Engineer: The nanobody covers a mostly helical face of the target, a UPF0147 family protein from a Candidatus Woesearchaeota archaeon, where nonpolar and aromatic side chains sit among polar and charged ones. These are the two starting sequences, each numbered sequentially along its chain.

Target sequence: MIAKLQENINEILKALASLKEDESVPKNIRAKIEEIIVILNEDSDISGKVGKSLHTLDEVSEDLNIQPFIRTQIWNITSMLEKLNH
Starting nanobody: QVQLQESGGGLVQAGGSLRLSCAASGRTDSNYIMGWFRQAPGKEREFVAAINGSGGRTNYADSVKGRFTISRDNAKNTVYLQMNSLKPEDTAVYYCAAGRILLRGSALSYWGQGTQVTVSS

Folding the sequences together gives this model.
Amino acid sequence: MIAKLQENINEILKALASLKEDESVPKNIRAKIEEIIVILNEDSDISGKVGKSLHTLDEVSEDLNIQPFIRTQIWNITSMLEKLNH
Amino acid sequence: QVQLQESGGGLVQAGGSLRLSCAASGRTDSNYIMGWFRQAPGKEREFVAAINGSGGRTNYADSVKGRFTISRDNAKNTVYLQMNSLKPEDTAVYYCAAGRILLRGSALSYWGQGTQVTVSS
């Protein structure tokens, strides 16, 4: 259970890294992605890290000017994180 | 490990309709999103539409919103793109994509070979 949870977090980190490196992603969105990567790599309580990460992603998804392509990636990462709380 | 096969493309007159299908085979999970991209000659591949695993969330490019509808049938592992009110500018090769993230060149994304849609005036 704990090993599977960490494996799922590692999958999320890979997705975030891929998105961060994509040049089509605006700089402000990349900064938020880096914030989440830092949070998920902290040596701290997983539930707390997930909650902080979801809050940061919610800020990104409230951006009405975000490209639909980027929005799609963001809500899939959000969905992956939400499943860790169940 | 996921294979995608598009179908349903063809030649259609402006104002017409087409329905594209993309069947997925291999391992999928509930975190896989599916979507459609298109690429016209001499242009970059652009996003068209995406749908999440449950079908509850969809996103569309502004250029197709209101004319195209993405849907999925999870029993058949198939995603559909209903294209109405087609315009000559919709002419492109349409690619199906699936994965945890939909990025070109990413190992987290799988792509089909494409199906041609040609809209004549």

What holds the starting complex together?

Analyst: No laboratory measurement enters here: the structures are modelled, and every binding effect is a computational prediction. In CDR3, the binder's Arg100 forms a salt bridge with target Glu11, Ile101 packs against Ala15, Leu19 and Gln73, Leu103 against Ser18, Leu19 and Phe69, and Leu108 against Ala15. The backbone of Leu102 hydrogen-bonds to Gln73. In CDR2, Asn52, Arg57 and Asn59 lie against Trp75, and Asn59 also hydrogen-bonds to Thr72. In CDR1, Ile33 meets Asn76, while Asn31 reaches Asn76, Met80 and Lys83. Framework residues Phe37 and Phe47 cover Phe69.

Engineer: Step one is Ile33Ala/Arg100Ile, in CDR1 and CDR3. How does it compare with the start?

Analyst: It comes out level in the prediction, so the starting design remains the current lead. Ala33 keeps only a faint touch on Asn76. Ile100 gives up the salt bridge with Glu11 but still packs on Glu11 and Met80, and its backbone still hydrogen-bonds to Asn76. Nonpolar packing may roughly repay the lost charge pairing, though the pair of mutations cannot be separated.

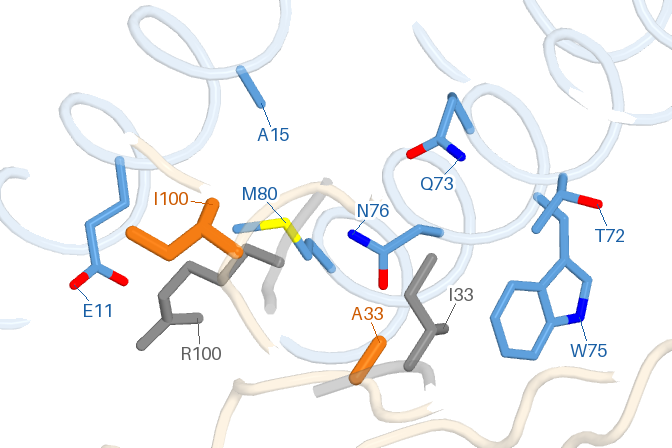
Close-up of Ile33Ala/Arg100Ile, old side chains gray, new ones orange and target residues blue: Glu11, Ala15, Thr72, Gln73, Trp75, Asn76 and Met80. Each close-up shows one of several predicted models, with close polar atoms joined by dashes; the discussion ignores those that don't recur across predictions.

Engineer: Step two keeps Arg100Ile but pairs it with Ile33Thr and Ala107Ser, another CDR3 change. And now?

Analyst: This triple is superior by the score and becomes the current lead, carrying Thr33, Ile100 and Ser107. The contacts do not explain why. Thr33 only grazes Thr72, Trp75 and Asn76, Ser107 only grazes Lys14, and Ile100 packs on Glu11 and Met80 without the salt bridge or the backbone hydrogen bond. Asn31 also loses its hydrogen bonds to Asn76 and Lys83.

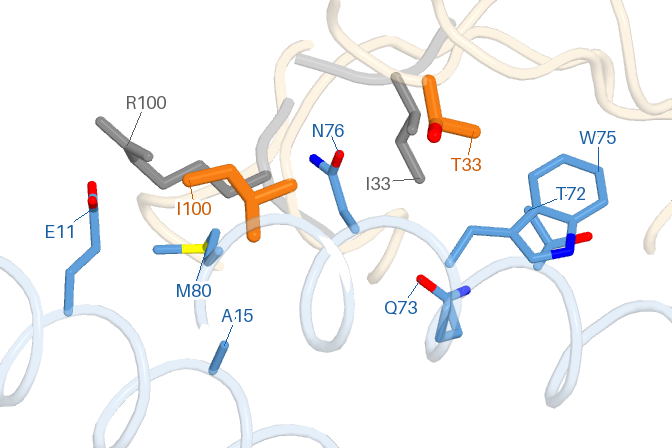
Close-up of Ile33Thr/Arg100Ile, with target residues Glu11, Ala15, Thr72, Gln73, Trp75, Asn76 and Met80.

Engineer: Next come Arg57Ser/Thr58Ser in CDR2, with Leu103Glu in CDR3.

Analyst: Together they are predicted to destabilize the complex strongly, and the lead stands. Before the change, Arg57 packs on Trp75, Thr58 brushes it, and Leu103 packs on Ser18 and Phe69. Afterwards the model finds no placement it can trust, so no new contacts can be read. A likely contributor is the negative charge of Glu103 where a nonpolar side chain had met Phe69.

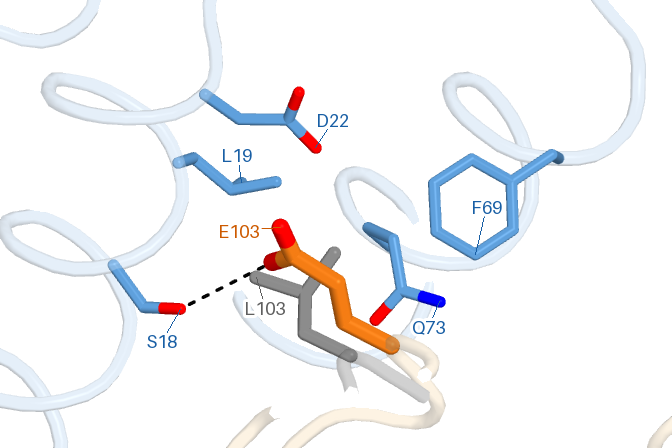
Close-up of Leu103Glu, with target residues Ser18, Leu19, Asp22, Phe69 and Gln73.

Engineer: Step four is Ser107Arg/Leu108Ala, both late in CDR3. What does the prediction say?

Analyst: It is computed to be highly unfavorable, so neither mutation is kept. In the current lead, Ser107 lightly touches Lys14 and Leu108 packs on Lys14 and Ala15. The variant has no dependable modelled pose. Arg107 would bring a positive charge towards the positive Lys14, so repulsion is a plausible cost; the smaller Ala108 may matter too.

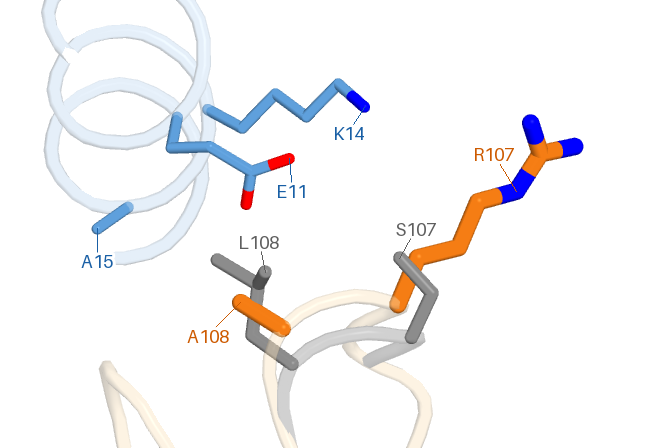
Close-up of Ser107Arg/Leu108Ala, with target residues Glu11, Lys14 and Ala15.

Engineer: Then Asn59Asp in CDR2, with Gly99Glu and Leu102Asn in CDR3?

Analyst: The combination falls far behind in the prediction, and the lead is unchanged. Asn59 had hydrogen-bonded to Thr72 and packed on Trp75, Gly99 had grazed Asn76, and the backbone of Leu102 had hydrogen-bonded to Gln73. None of this can be followed into the variant, whose docking is unresolved. Two added negative charges, with no basic residue among the old contacts at either position, may be part of the problem.

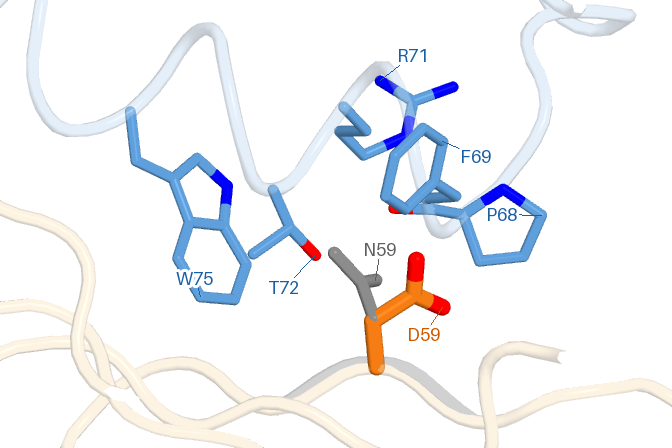
Close-up of Asn59Asp, the variant laid onto the earlier design's pose, with target residues Pro68, Phe69, Arg71, Thr72 and Trp75.

Engineer: Step six takes two neighbors in CDR3, Leu102Gly/Leu103Thr.

Analyst: By the score it is much inferior to the current lead. Leu102 offers its backbone to Gln73, while Leu103 uses its side chain against Ser18 and Phe69. With the mutations, the predicted position is too uncertain to interpret. Thr103 is smaller and more polar than leucine, which probably suits the contact with Phe69 less well, but Gly102 could also be responsible.

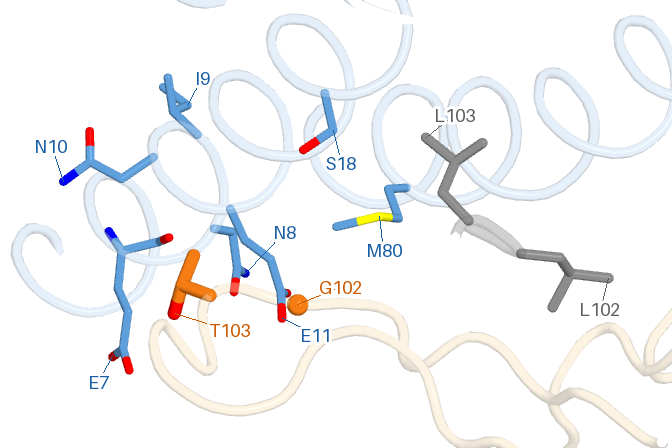
Close-up of Leu102Gly/Leu103Thr, the variant laid onto the earlier design's pose, with target residues Glu7, Asn8, Ile9, Asn10, Glu11, Ser18 and Met80.

Engineer: What about swapping nonpolar for nonpolar, Ile51Met in CDR2 and Ile101Phe in CDR3?

Analyst: That is also computed to be strongly unfavorable. Ile51 only skims Trp75, whereas Ile101 packs on Ala15 and Gln73. The model cannot settle where the variant sits. Phenylalanine is bulkier than isoleucine, so size may be the issue at 101, although Met51 is not ruled out.

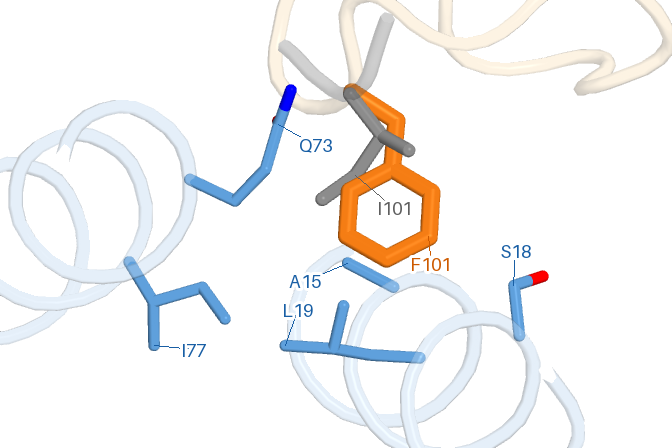
Close-up of Ile101Phe, with target residues Ala15, Ser18, Leu19, Gln73 and Ile77.

Engineer: Step eight is Asn59Ile/Ile101Thr/Leu102Gln, spanning CDR2 and CDR3.

Analyst: The triple comes out far behind, leaving the lead in place. It alters Asn59, which bonds to Thr72 and packs on Trp75; Ile101, which packs on Ala15 and Gln73; and Leu102, whose backbone bonds to Gln73. No reliable pose shows what replaces them. Ile59 has no side-chain group able to hydrogen-bond to Thr72, one possible reason among three mutations.

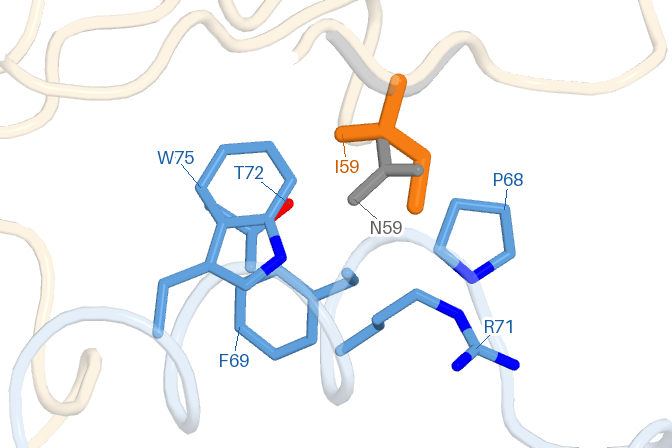
Close-up of Asn59Ile, the variant laid onto the earlier design's pose, with target residues Pro68, Phe69, Arg71, Thr72 and Trp75.

Engineer: And Asn31His in CDR1 with Ile101Asn in CDR3?

Analyst: It is predicted to destabilize the complex by a wide margin. In this lead Asn31 merely brushes Asn76, so Ile101, against Ala15 and Gln73, makes the fuller contact. The variant's placement is again untrustworthy. Replacing a nonpolar side chain beside Ala15 with polar asparagine is a reasonable suspect, but His31 changes at the same time.

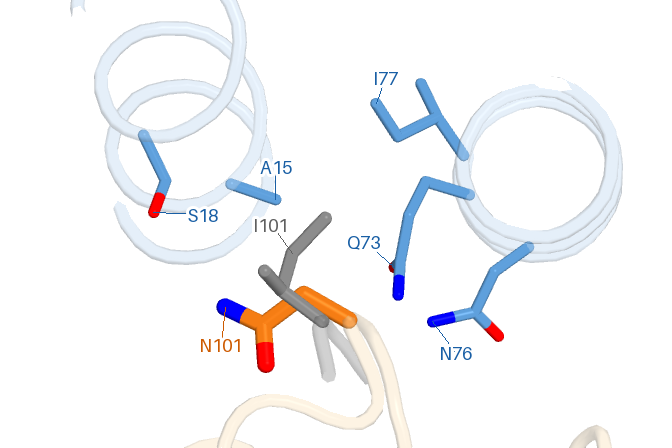
Close-up of Ile101Asn, with target residues Ala15, Ser18, Gln73, Asn76 and Ile77.

Engineer: Step ten stays within CDR2: Asn52Arg/Asn59Thr.

Analyst: This pair is far inferior by the score, and both asparagines stay. Each packs on Trp75 in the current lead, and Asn59 adds a hydrogen bond to Thr72. With no firm pose for Arg52 and Thr59, the contacts cannot explain the drop or say which mutation costs more.

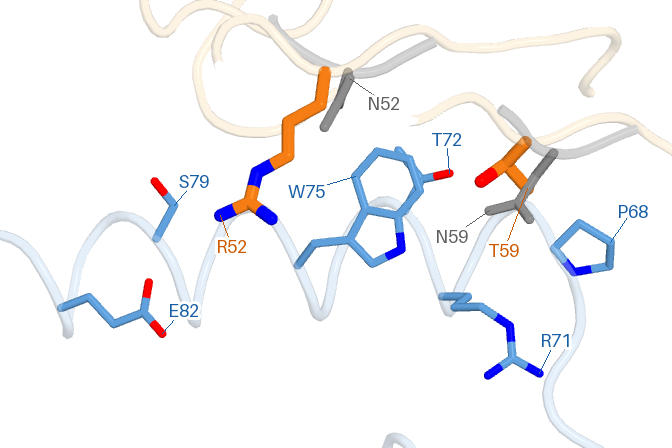
Close-up of Asn52Arg/Asn59Thr, with target residues Pro68, Arg71, Thr72, Trp75, Ser79 and Glu82.

Engineer: Now Thr33Ile, which restores the original CDR1 residue, together with Gly105Ser in CDR3.

Analyst: The pair comes out ahead in the prediction and becomes the current lead, which now carries Ile33, Ile100, Ser105 and Ser107. Thr33 had only light contacts with Thr72, Trp75 and Asn76; Ile33 packs on Asn76. Asn31 regains its backbone hydrogen bond to Asn76, its hydrogen bond to Lys83 and its packing on Met80, while Asn52 loses Trp75. Isoleucine's larger nonpolar surface may help. Residue 105 has no steady target contact before or after, yet its share is not isolated.

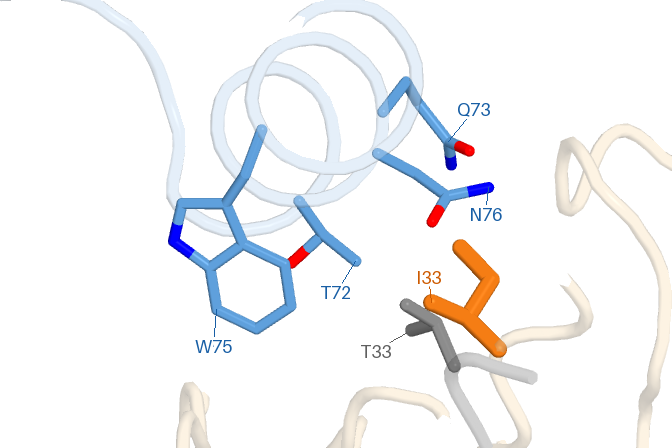
Close-up of Thr33Ile, with target residues Thr72, Gln73, Trp75 and Asn76.

Engineer: Step twelve is Asn59Thr in CDR2 with Ile100His in CDR3.

Analyst: It is computed to be much less favorable than the new lead. Thr59 keeps its packing on Pro68 and its hydrogen bond to Thr72 but loses Trp75. Ile100 had packed on Glu11, Ala15 and Met80; His100 keeps only Met80, plus the backbone hydrogen bond to Asn76. Asn31 also lets go of Met80. Histidine's greater polarity may suit this spot less well, though Thr59 may share the cost.

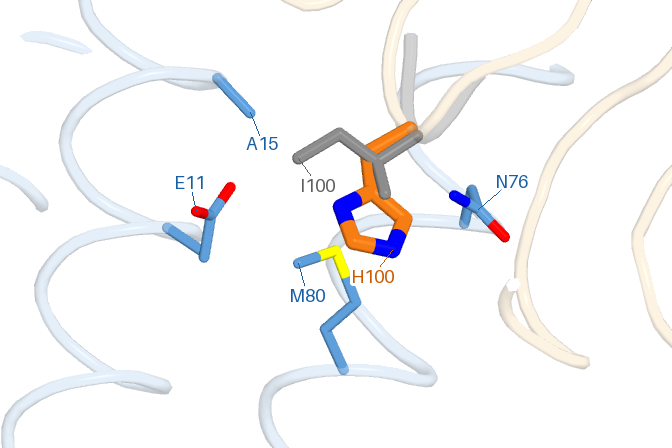
Close-up of Ile100His, with target residues Glu11, Ala15, Asn76 and Met80.

Engineer: How does Asn59Ala fare with Ser106Asn, in CDR2 and CDR3?

Analyst: The pair is inferior by the score, plainly but not drastically. Asn59 had packed on Pro68 and Trp75 and hydrogen-bonded to Thr72; Ala59 only grazes all three. Ser106 had hydrogen-bonded to Ser18, and Asn106 merely touches it. Alanine is small and its side chain cannot hydrogen-bond, which fits the weaker contacts at 59, but both positions lose something.

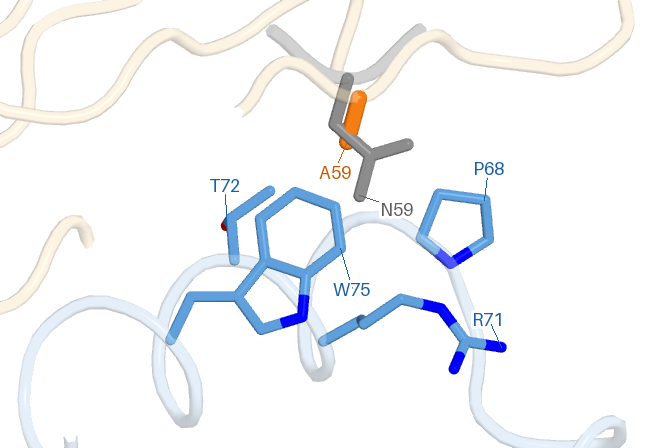
Close-up of Asn59Ala, with target residues Pro68, Arg71, Thr72 and Trp75.

Engineer: Asn52Gln in CDR2 and Ile100Phe in CDR3 come next.

Analyst: They come out clearly behind, so the lead holds. Asn52 has no steady contact in this lead, whereas the Gln52 side chain packs on Trp75 and hydrogen-bonds to its backbone. Phe100 keeps Glu11, Met80 and the backbone bond to Asn76 but loses Ala15. Asn31 loses Met80, while Ile33 gains Gln73. Phenylalanine's bulk may fit poorly at 100; the gains at 52 do not rescue the pair.

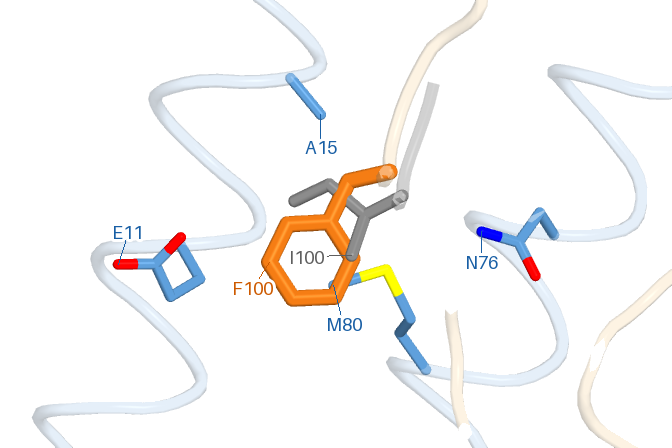
Close-up of Ile100Phe, with target residues Glu11, Ala15, Asn76 and Met80.

Engineer: Step fifteen puts two leucines side by side in CDR2, Asn52Leu/Gly53Leu.

Analyst: It is predicted to stabilize the complex by a large margin, and both leucines join the current lead. Leu52 packs on Trp75 and Asn76, where Asn52 had no lasting contact. Leu53 touches nothing steadily, as Gly53 did before it. Ile33 also gains Gln73 and Ser54 a hydrogen bond to Lys83, while Ala50 loses Thr72. A nonpolar side chain against aromatic Trp75 is a sensible explanation, though Leu53 is not tested apart.

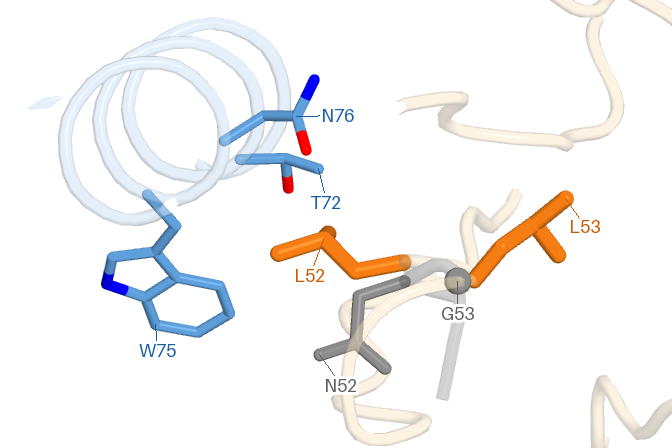
Close-up of Asn52Leu/Gly53Leu, with target residues Thr72, Trp75 and Asn76.

Engineer: With those kept, what do Gly55Val in CDR2 and Leu108Pro in CDR3 do?

Analyst: They are computed to be strongly unfavorable. Neither Gly55 nor Val55 contacts the target steadily. Leu108 packs on Lys14 and Ala15, and Pro108 loses both. Ser54 also drops its hydrogen bond to Lys83, and Ile100 its packing on Ala15. Proline, like the alanine tried earlier at 108, is smaller than leucine and may fill the site less well.

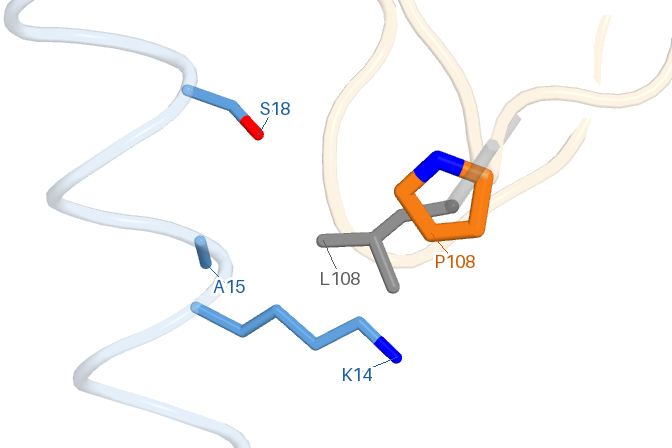
Close-up of Leu108Pro, with target residues Lys14, Ala15 and Ser18.

Engineer: Thr28Ile/Arg104Gly, in CDR1 and CDR3?

Analyst: No real change: the variant scores about the same, so the lead is not replaced. Neither position has a steady target contact before or after the mutations, which is consistent with the flat result.

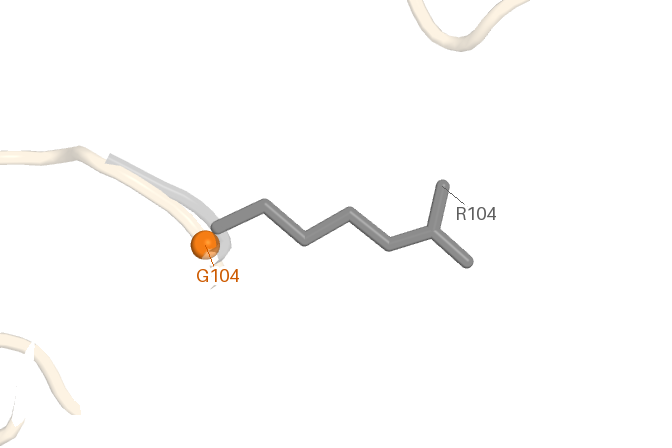
Close-up of Arg104Gly, with no target residue close enough to be drawn.

Engineer: Step eighteen is Leu52Gln in CDR2, with Ile100Phe and Arg104Pro in CDR3.

Analyst: The triple is far inferior by the score. Gln52 keeps Trp75 and swaps packing on Asn76 for hydrogen bonds to Asn76 and Ser79. Phe100 again loses Ala15, while Pro104 gains only a light touch on Phe69. Ile33 loses Gln73, and Asn59 loses Pro68. Polar Gln52 may be a poorer partner for Trp75 than leucine, but the three changes are not separated.

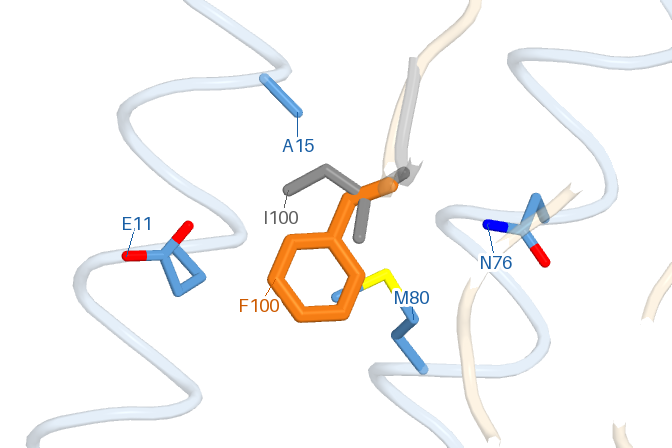
Close-up of Ile100Phe, with target residues Glu11, Ala15, Asn76 and Met80.

Engineer: And Leu53Trp with Ile100Phe, leaving Leu52 alone?

Analyst: It too falls far behind the current lead. Trp53 makes no steady contact, just like Leu53. Phe100 keeps Glu11, Met80 and the backbone bond to Asn76, but Ala15 is lost once more, and Leu52 no longer packs on Asn76. The bulk of phenylalanine remains a plausible cost at 100, with Trp53 a possible second one.

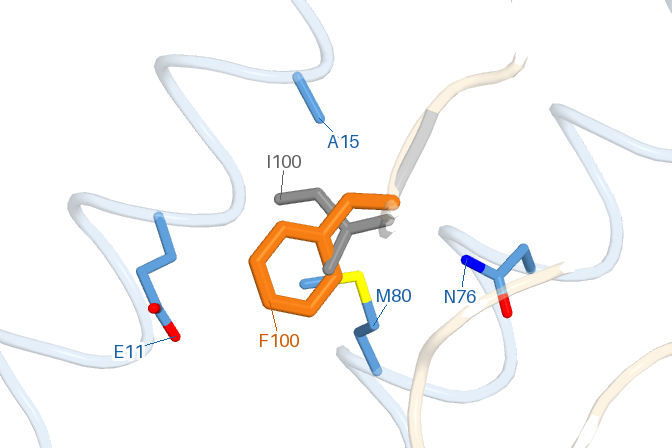
Close-up of Ile100Phe, with target residues Glu11, Ala15, Asn76 and Met80.

Engineer: Which design is best overall, then?

Analyst: The one from step fifteen, with Asn52Leu, Gly53Leu, Arg100Ile, Gly105Ser and Ala107Ser relative to the start. It is predicted to be far better than the starting design, with moderate confidence in the modelled interface.

Final nanobody: QVQLQESGGGLVQAGGSLRLSCAASGRTDSNYIMGWFRQAPGKEREFVAAILLSGGRTNYADSVKGRFTISRDNAKNTVYLQMNSLKPEDTAVYYCAAGIILLRSSSLSYWGQGTQVTVSS

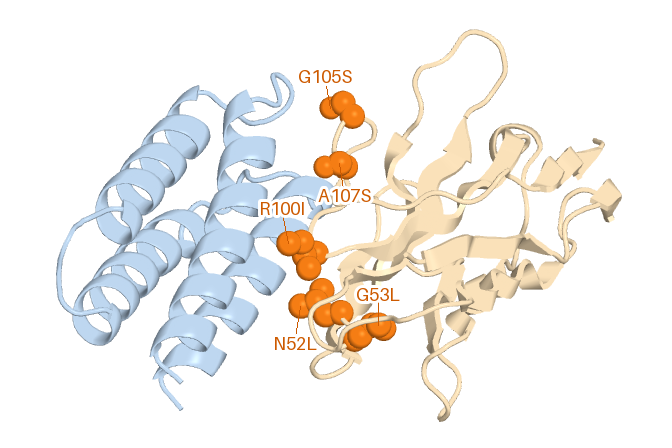
The whole final complex, target pale blue and binder pale orange, with side chains that differ from the start as orange spheres.

Engineer: What does this target want from a binder?

Analyst: The predictions favor a nonpolar core with a few well-placed polar contacts. In CDR3, keep isoleucine at 101 against Ala15, Leu19 and Gln73, and leucine at 103 against Ser18, Leu19 and Phe69. Leucine at 108 covers Lys14 and Ala15. Every set that changes one of these falls far behind, whether the replacement is polar, bulkier or smaller, although each set holds other mutations too. Leu102 also belongs on the keep list, with its backbone bonded to Gln73.

At 100, isoleucine is favored against Glu11, Ala15 and Met80; sets with histidine or phenylalanine there trail. Around Trp75 and Asn76, leucine at 52 and isoleucine at 33 look best, while arginine or glutamine at 52 appears only in losing sets. Asn59 is worth keeping for Thr72, Pro68 and Trp75, since no set that replaces it wins. Asn31 and Ser54 supply hydrogen bonds to Lys83, and Ser106 one to Ser18.

Avoid acidic or small polar side chains in the nonpolar contacts, and extra bulk at 100 and 101. Positions 53, 105 and 107 stay uncertain: their mutations arrive in winning sets but make little or no direct contact, so their own value is unproven even within the predictions.